# Mutating a minibinder against a STAS domain-containing protein

The target is a STAS domain-containing protein.

Target sequence: LKSFKLYCPMRITKGGHQEWQIVFIEGAVDSKTSSELRAFLDIEVSHEMPVALELSKVPFMSSAGLRTLLLLHQKTKNAGTQLALVGMVNEIIETMRITGFLQHFTLIDSVELLPST

Starting binder: QSPAEFLRRFLEFLFGNEEEDEEEDELIDEIIQSEEFVEAFVSLSDEIFEELFRAVIRYRRRRERKKQ

Predicted complex (target, then binder):
């Protein structure tokens, strides 16, 4: 069987880089897939350690997807750790800018640029 | 004050004023950008979140047109 699944437009994998947990997301984050992303973040990711979301293969994020980012922001902030959004495309950045939410997030161009603290 | 009560009062403020002066618009922008707003905003039901999300975008786009 190919790795491609029916009705599974998004793939999530987890890796690491020094202290950072890195969550790689591929595909659109819409109302359906955002719940899958939220569940993954709740189960597979410690919100008390630095978390980076690698978003370079995410072409679109719905309002539900943005809500998931805001929830993660709150959890990491409350735990006193860091959240970074890596490789986010301009369309998503613009939506975050117009809503006023962009200032709450750290945007980094690539995983290699993640700070070591 | 609970996050839901904060948002209810904010929505009443936002939609209750048809013509606002610049000082009120600045206050609204400060509220939208605050951590308290984010906390309340993410706690909403899916339906109310979508409505507020659209309202914030509509308001912010109107503000940008005023500032041309």
């Amino acid at each position: 069987l190919k790795s491609f699944k029916l009705y599974c437009p998004m793939r999530i994998t987890k890796g690491g880089h020094q202290e950072w947990q890195i969550v790689f997301i591929e595909g659109a984050v819409d109302s359906k897939t955002s719940s899958e992303l939220r569940a993954f973040l709740d189960i597979e990711v410690s919100h008390e350690m630095p978390v980076a979301l690698e978003l370079s293969k995410v072409p679109f994020m719905s309002s539900a997807g943005l809500r998931t980012l805001l929830l993660l922001h709150q959890k990491t902030k409350n735990a006193g750790t860091q959240l970074a959004l890596v490789g986010m495309v301009n369309e998503i950045i613009e939506t975050m800018r117009i809503t006023g939410f962009l200032q709450h997030f750290t945007l980094i161009d690539s995983v290699e640029l993640l700070p070591s603290t | 004050q609970s996050p839901a009560e904060f948002l209810r009062r904010f929505l009443e403020f936002l939609f209750g004023n048809e013509e606002e002066d610049e000082e009120e618009d600045e206050l609204i922008d400060e509220i939208i950008q605050s951590e308290e707003f984010v906390e309340a905003f993410v706690s909403l039901s899916d339906e109310i979140f979508e409505e507020l999300f659209r309202a914030v975008i509509r308001y912010r786009r109107r503000r940008e047109r005023k500032k041309q």

Every structure and outcome here is a computational prediction, and none comes from an assay.

## Mutant 1: E35R and F49W

Binder E35 hydrogen-bonds to target H73 and H104 and lies against K77, while binder F49 rests on target S63 and R67. The binder carrying both mutations is predicted to fall far short of the running best, here the starting design. The model cannot place it reliably, so its contacts are unknown. Tryptophan may be too bulky, but the charge reversal could also contribute.

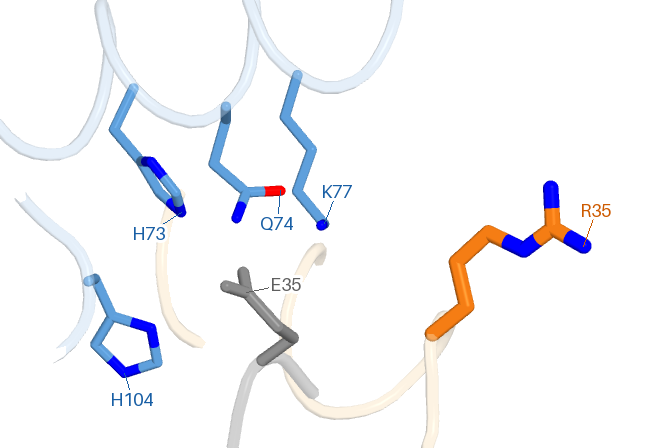
E35R laid onto the earlier pose near target H73, Q74, K77 and H104, with the old side chain gray, the new one orange and target residues blue. Each close-up shows one of several predicted models, with close polar atoms joined by dashes; some don't hold up in repeat predictions, and the text doesn't count them.

## Mutant 2: E39S and R60L

Binder E39 only grazes target Q74, whereas binder R60 leans on target I98 and hydrogen-bonds to its backbone. The model suggests that the pair lowers affinity. Leucine reaches target T99 but cannot donate that bond, and binder V56 and R61 lose their packing. These losses probably matter more than S39, which stays marginal.

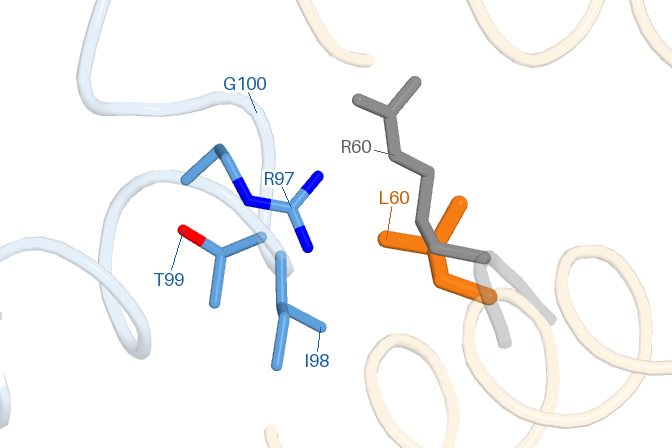
R60L beside target R97, I98, T99 and G100.

## Mutant 3: S34R and E35S

Binder loop residue S34 brushes target H104, and binder E35 bonds to target H73 and H104. Together the mutations make predicted binding weaker. R34 finds no steady partner, and S35 scarcely reaches target K77. Serine seems too short to bridge the histidines, and new contacts from binder I32 apparently do not compensate.

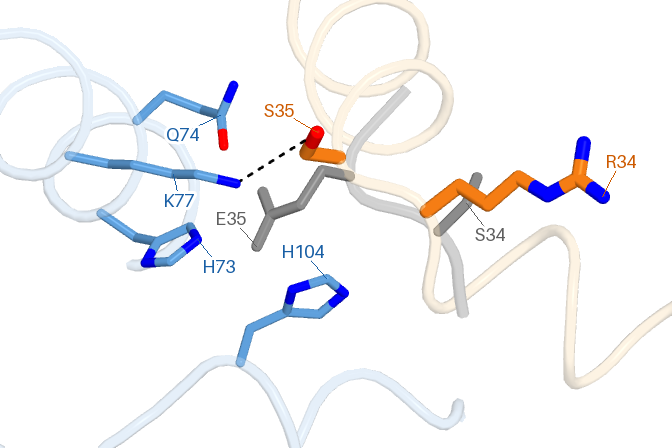
S34R and E35S near target H73, Q74, K77 and H104.

## Mutant 4: E35R and F49Y

The binder again gives up the histidine-binding E35, while F49, on target S63 and R67, gains a hydroxyl. Computationally, this mutant binds comparably to the running best, and it is not kept. R35 hydrogen-bonds to target N78, and Y49 retains the ring's packing while bonding to the backbone of target S63 and R67. Since arginine is tolerated here, tryptophan becomes the likelier problem in mutant 1.

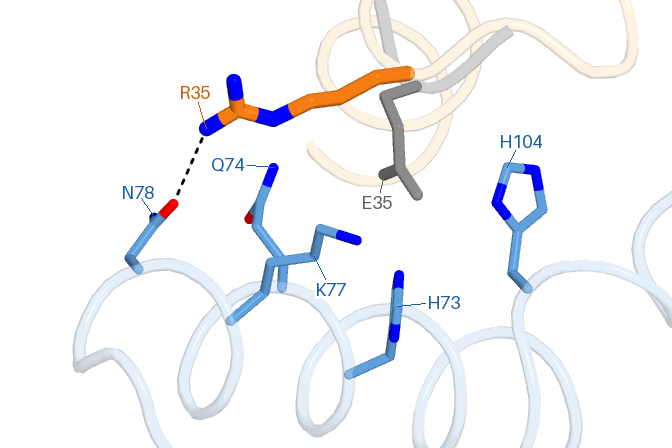
E35R among target H73, Q74, K77, N78 and H104.

## Mutant 5: S45P

S45, in the loop between binder helices 3 and 4, makes only glancing contact with target R67. The binder carrying S45P is predicted to outperform the running best, and replaces it. The contacts are unchanged and do not explain the gain. Proline may stiffen the loop between binder L44 and D46, which both hold target R67.

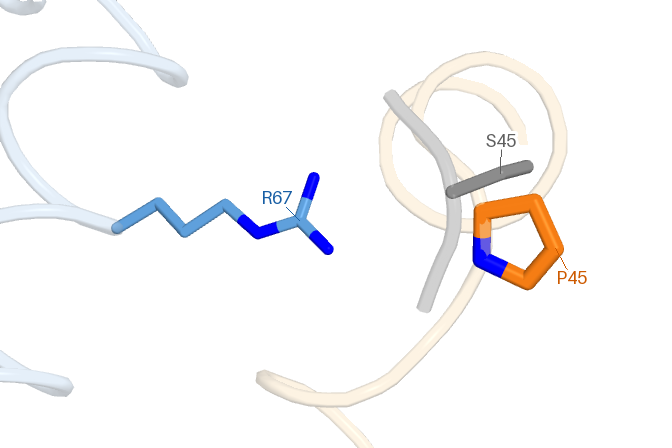
S45P next to target R67.

## Mutant 6: I32K and R60K

Binder I32 skims target T99 and F101, and binder R60 now bonds to the backbone of target R97 and I98. The model suggests that these mutations leave affinity far lower. K32 bonds to target T99 and H104, but K60 loses both backbone bonds and merely rests on target I98. Lysine may be a poor substitute for arginine's several hydrogen-bond donors, and a charge near target F101 may also be costly.

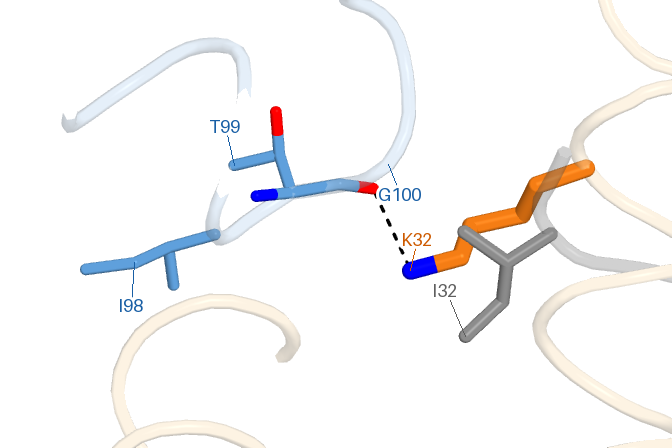
I32K near target I98, T99 and G100.

## Mutant 7: V38I and I48E

Binder V38 sits against target L70, F101 and H104, while binder I48 has no lasting target contact. The pair makes predicted binding stronger and is carried forward. I38 keeps valine's partners and adds target Q74, and E48 stays off the interface. The extra carbon plausibly fills the site better, though a contribution from E48 cannot be excluded.

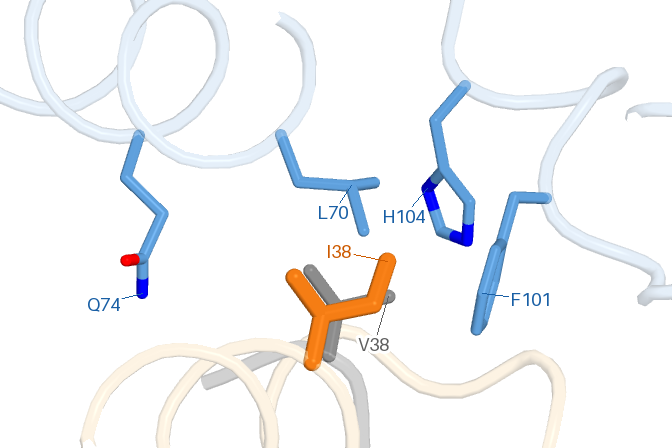
V38I with target L70, Q74, F101 and H104.

## Mutant 8: L44N

Binder loop residue L44 hydrogen-bonds through its backbone to target R67. Computationally, L44N binds far less favorably than the running best. No dependable bound arrangement emerges. Asparagine could offer the same backbone bond, so the leucine side chain probably serves to hold the binder's loop in shape.

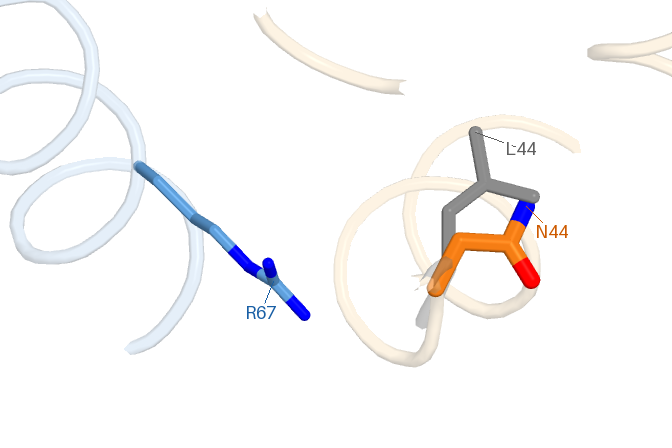
L44N beside target R67.

## Mutant 9: E35L and R60Y

Binder E35 bonds to target H73 and H104, and binder R60 to the backbone of target I98. The binder carrying both mutations is predicted to trail the running best by a wide margin. L35 lies against target K77, and Y60 against target I98 and T99, but those hydrogen bonds vanish. Packing alone seems unable to replace them.

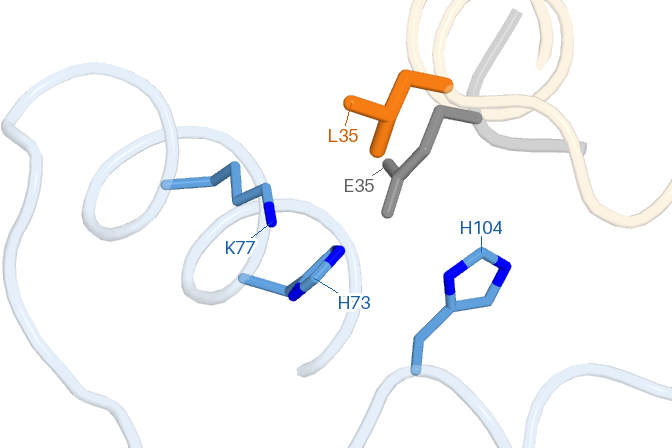
E35L near target H73, K77 and H104.

## Mutant 10: F41L and F49R

Binder F41 covers target L70 and F101, and binder F49 covers target S63 and R67. The model suggests much lower affinity once both are replaced. The pose is too uncertain to read. Removing two rings likely hollows out the interface, and R49 would bring a positive charge close to target R67.

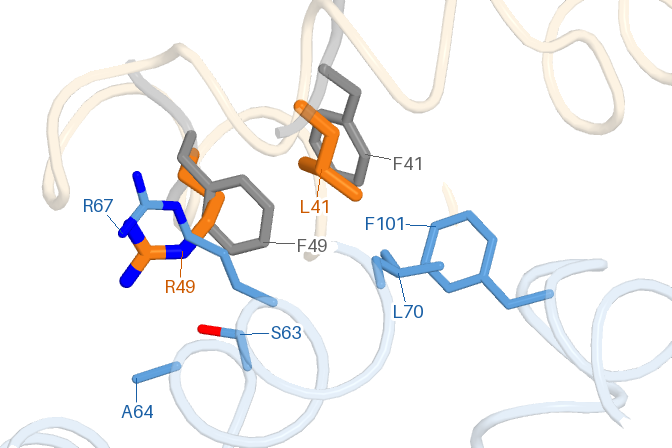
F41L and F49R with target S63, A64, R67, L70 and F101.

## Mutant 11: E35L and F53H

Binder E35 engages target H73, K77 and H104, while binder F53 nestles among target S63, L66 and T99. The mutations make predicted binding much weaker. The model settles on no trustworthy pose. Polar histidine may suit the surface around target L66 poorly, but E35L also appears in mutant 9, so the blame cannot be assigned.

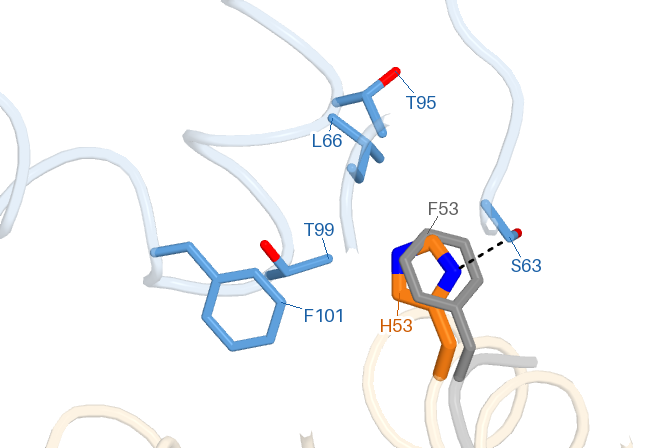
F53H among target S63, L66, T95, T99 and F101.

## Mutant 12: I57V

Binder I57 touches target I98 and T99. Computationally, I57V binds about as well as the running best, which stays in place. Valine only just reaches target T99, while binder R60 regains a bond to the backbone of target R97. Either the lost packing matters little or that bond offsets it.

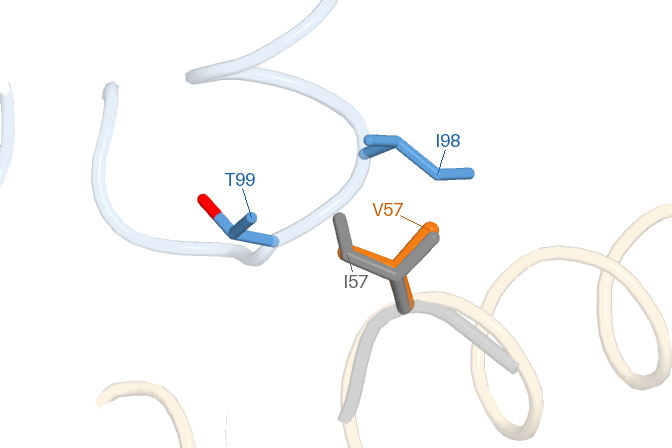
I57V beside target I98 and T99.

## Mutant 13: F49T

The ring of binder F49 spans target S63 and R67. The binder carrying F49T is predicted to perform far below the running best. Threonine keeps only the contact with target S63, and binder F41 now meets target R67. This single mutation suggests that position 49 needs a ring to lie along the arginine.

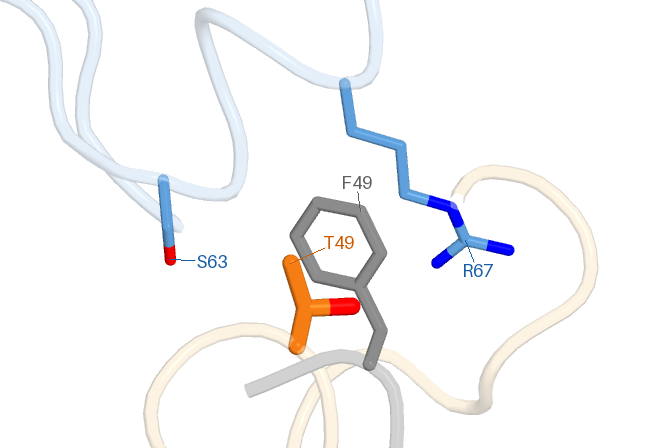
F49T with target S63 and R67.

## Mutant 14: E35Q and I38V

Binder E35 bridges target H73 and H104, and binder I38 contacts target L70, Q74, F101 and H104. The model suggests that the pair leaves affinity lower than before. Q35 bonds only to target H104, and V38 loses target L70 and Q74. This fits a preference for isoleucine, although removing the charge at 35 may matter too.

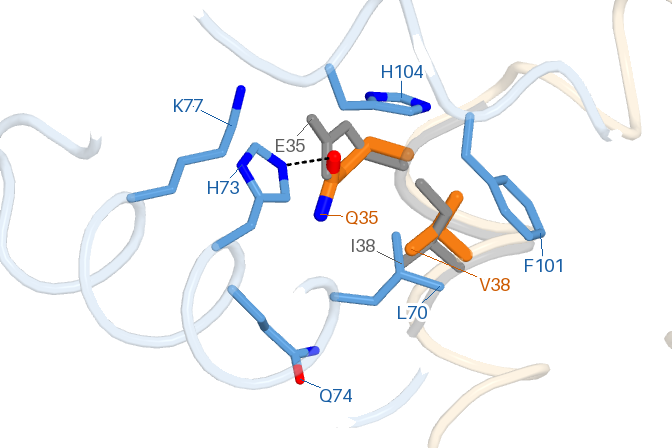
E35Q and I38V near target L70, H73, Q74, K77, F101 and H104.

## Mutant 15: Q33A and F37Y

Binder Q33 touches target G100 and bonds to Q103 and H104, while binder F37 rests on target F101. The mutations strengthen predicted binding, and both are kept. Y37 preserves the ring contact and adds a hydrogen bond to the backbone of target T99, a plausible source of the gain. A33 largely lets go, but binder I32 takes over the contacts with target G100 and H104.

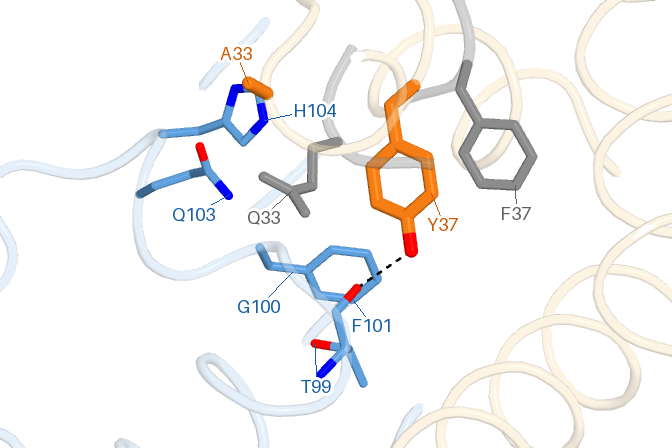
Q33A and F37Y with target T99, G100, F101, Q103 and H104.

## Mutant 16: A33L, Y37N, P45E and V56S

Binder A33 grazes target Q103 and H104, and binder P45 grazes target R67. Binder Y37 holds target T99 and F101, and binder V56 also meets that threonine. Computationally, this mutant binds much less favorably than the running best. L33 gains packing against target G100 and F101, but N37 disengages, and S56 and E45 hardly reach the target. Losing the tyrosine is a likely cause, perhaps compounded by a looser loop without proline.

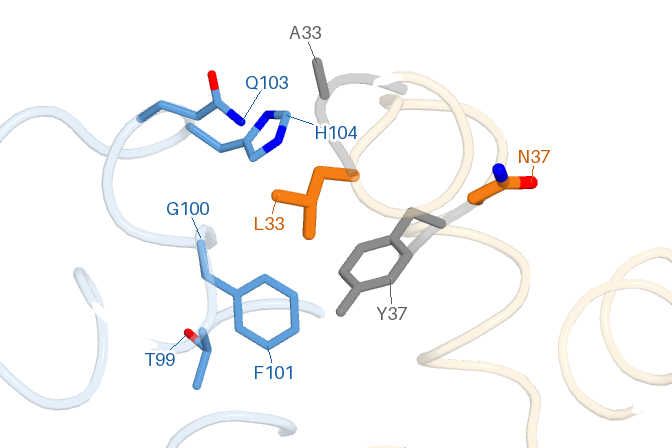
A33L and Y37N near target T99, G100, F101, Q103 and H104, with the old binder laid onto the new pose.

## Mutant 17: E20L and E50D

Binder E20 lies in a loop with no stable target contact, and binder E50 hydrogen-bonds to target S63. The binder carrying both mutations is predicted to surpass the running best, and takes its place. D50 keeps the bond, and L20 remains unengaged. The shorter acid may make the same bond with less flexibility, but the contacts offer no clear explanation.

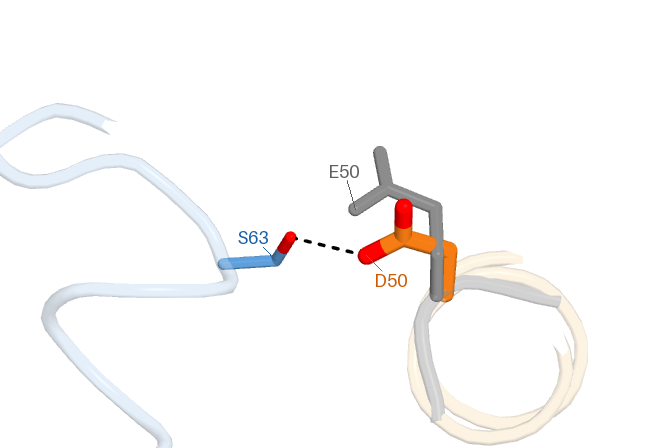
E50D beside target S63.

## Mutant 18: L7G, E19D, E26A and I32M

Of these binder residues only I32 steadily meets the target, lying against G100 and bonding through its backbone to H104. The model suggests that the four mutations raise affinity, and all are kept. M32 retains just the backbone bond, and the other three still make no steady contact. The interface does not explain the gain, which may arise within the binder's own fold.

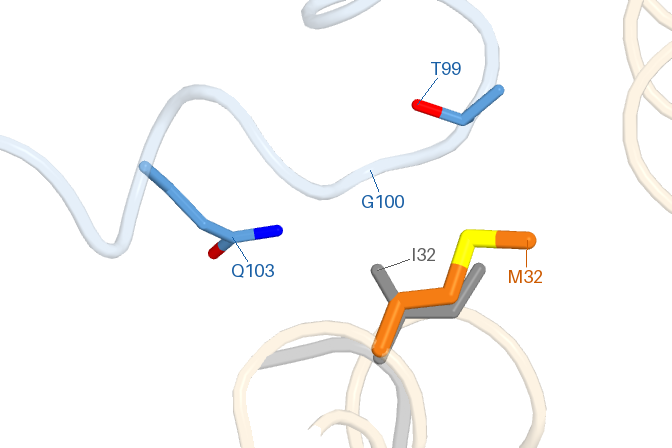
I32M near target T99, G100 and Q103.

## The final design and what the target wants

Mutant 18 is the overall best, with a confidently modelled interface and far better predicted binding than the start. It carries L7G, E19D, E20L, E26A, I32M, Q33A, F37Y, V38I, S45P, I48E and E50D.

Final binder: QSPAEFGRRFLEFLFGNEDLDEEEDALIDEIMASEEYIEAFVSLPDEEFDELFRAVIRYRRRRERKKQ

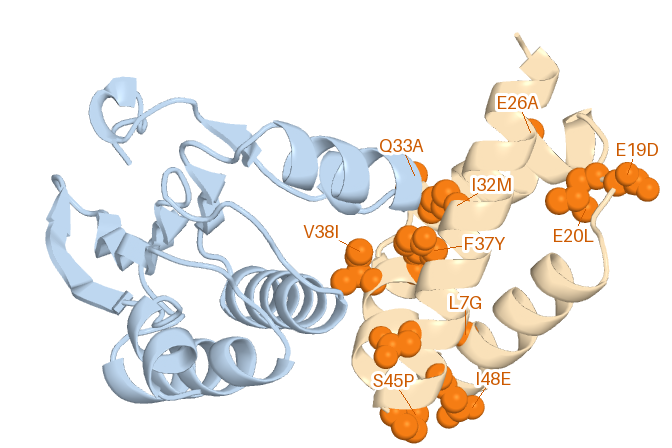
The whole final complex, with the target pale blue, the binder pale orange and side chains that differ from the start as orange spheres.

The predictions favor a hydrophobic center, with binder I38, F41, V42, F49 and F53 covering the target around L66, L70 and F101. Position 49 does best with a six-membered aromatic ring against target R67. Tyrosine at 37 and isoleucine at 38 appear helpful, though each arrives with a second mutation.

Around that center, the predictions favor specific polar partners: binder E35 for target H73, D46 for target R67, D50 for target S63, R60 for the backbone of target I98, and the unvaried E64 for target R97. In the binder loop beside target R67, they favor leucine at 44 and proline at 45, probably for shape.

The clearest mutations to avoid are L44N and F49T, each predicted to be very costly alone. Designs that replace R60, put leucine or serine at 35, or lose the six-membered rings at 37, 41 or 53 are also disfavored, though that evidence comes only from combined mutations.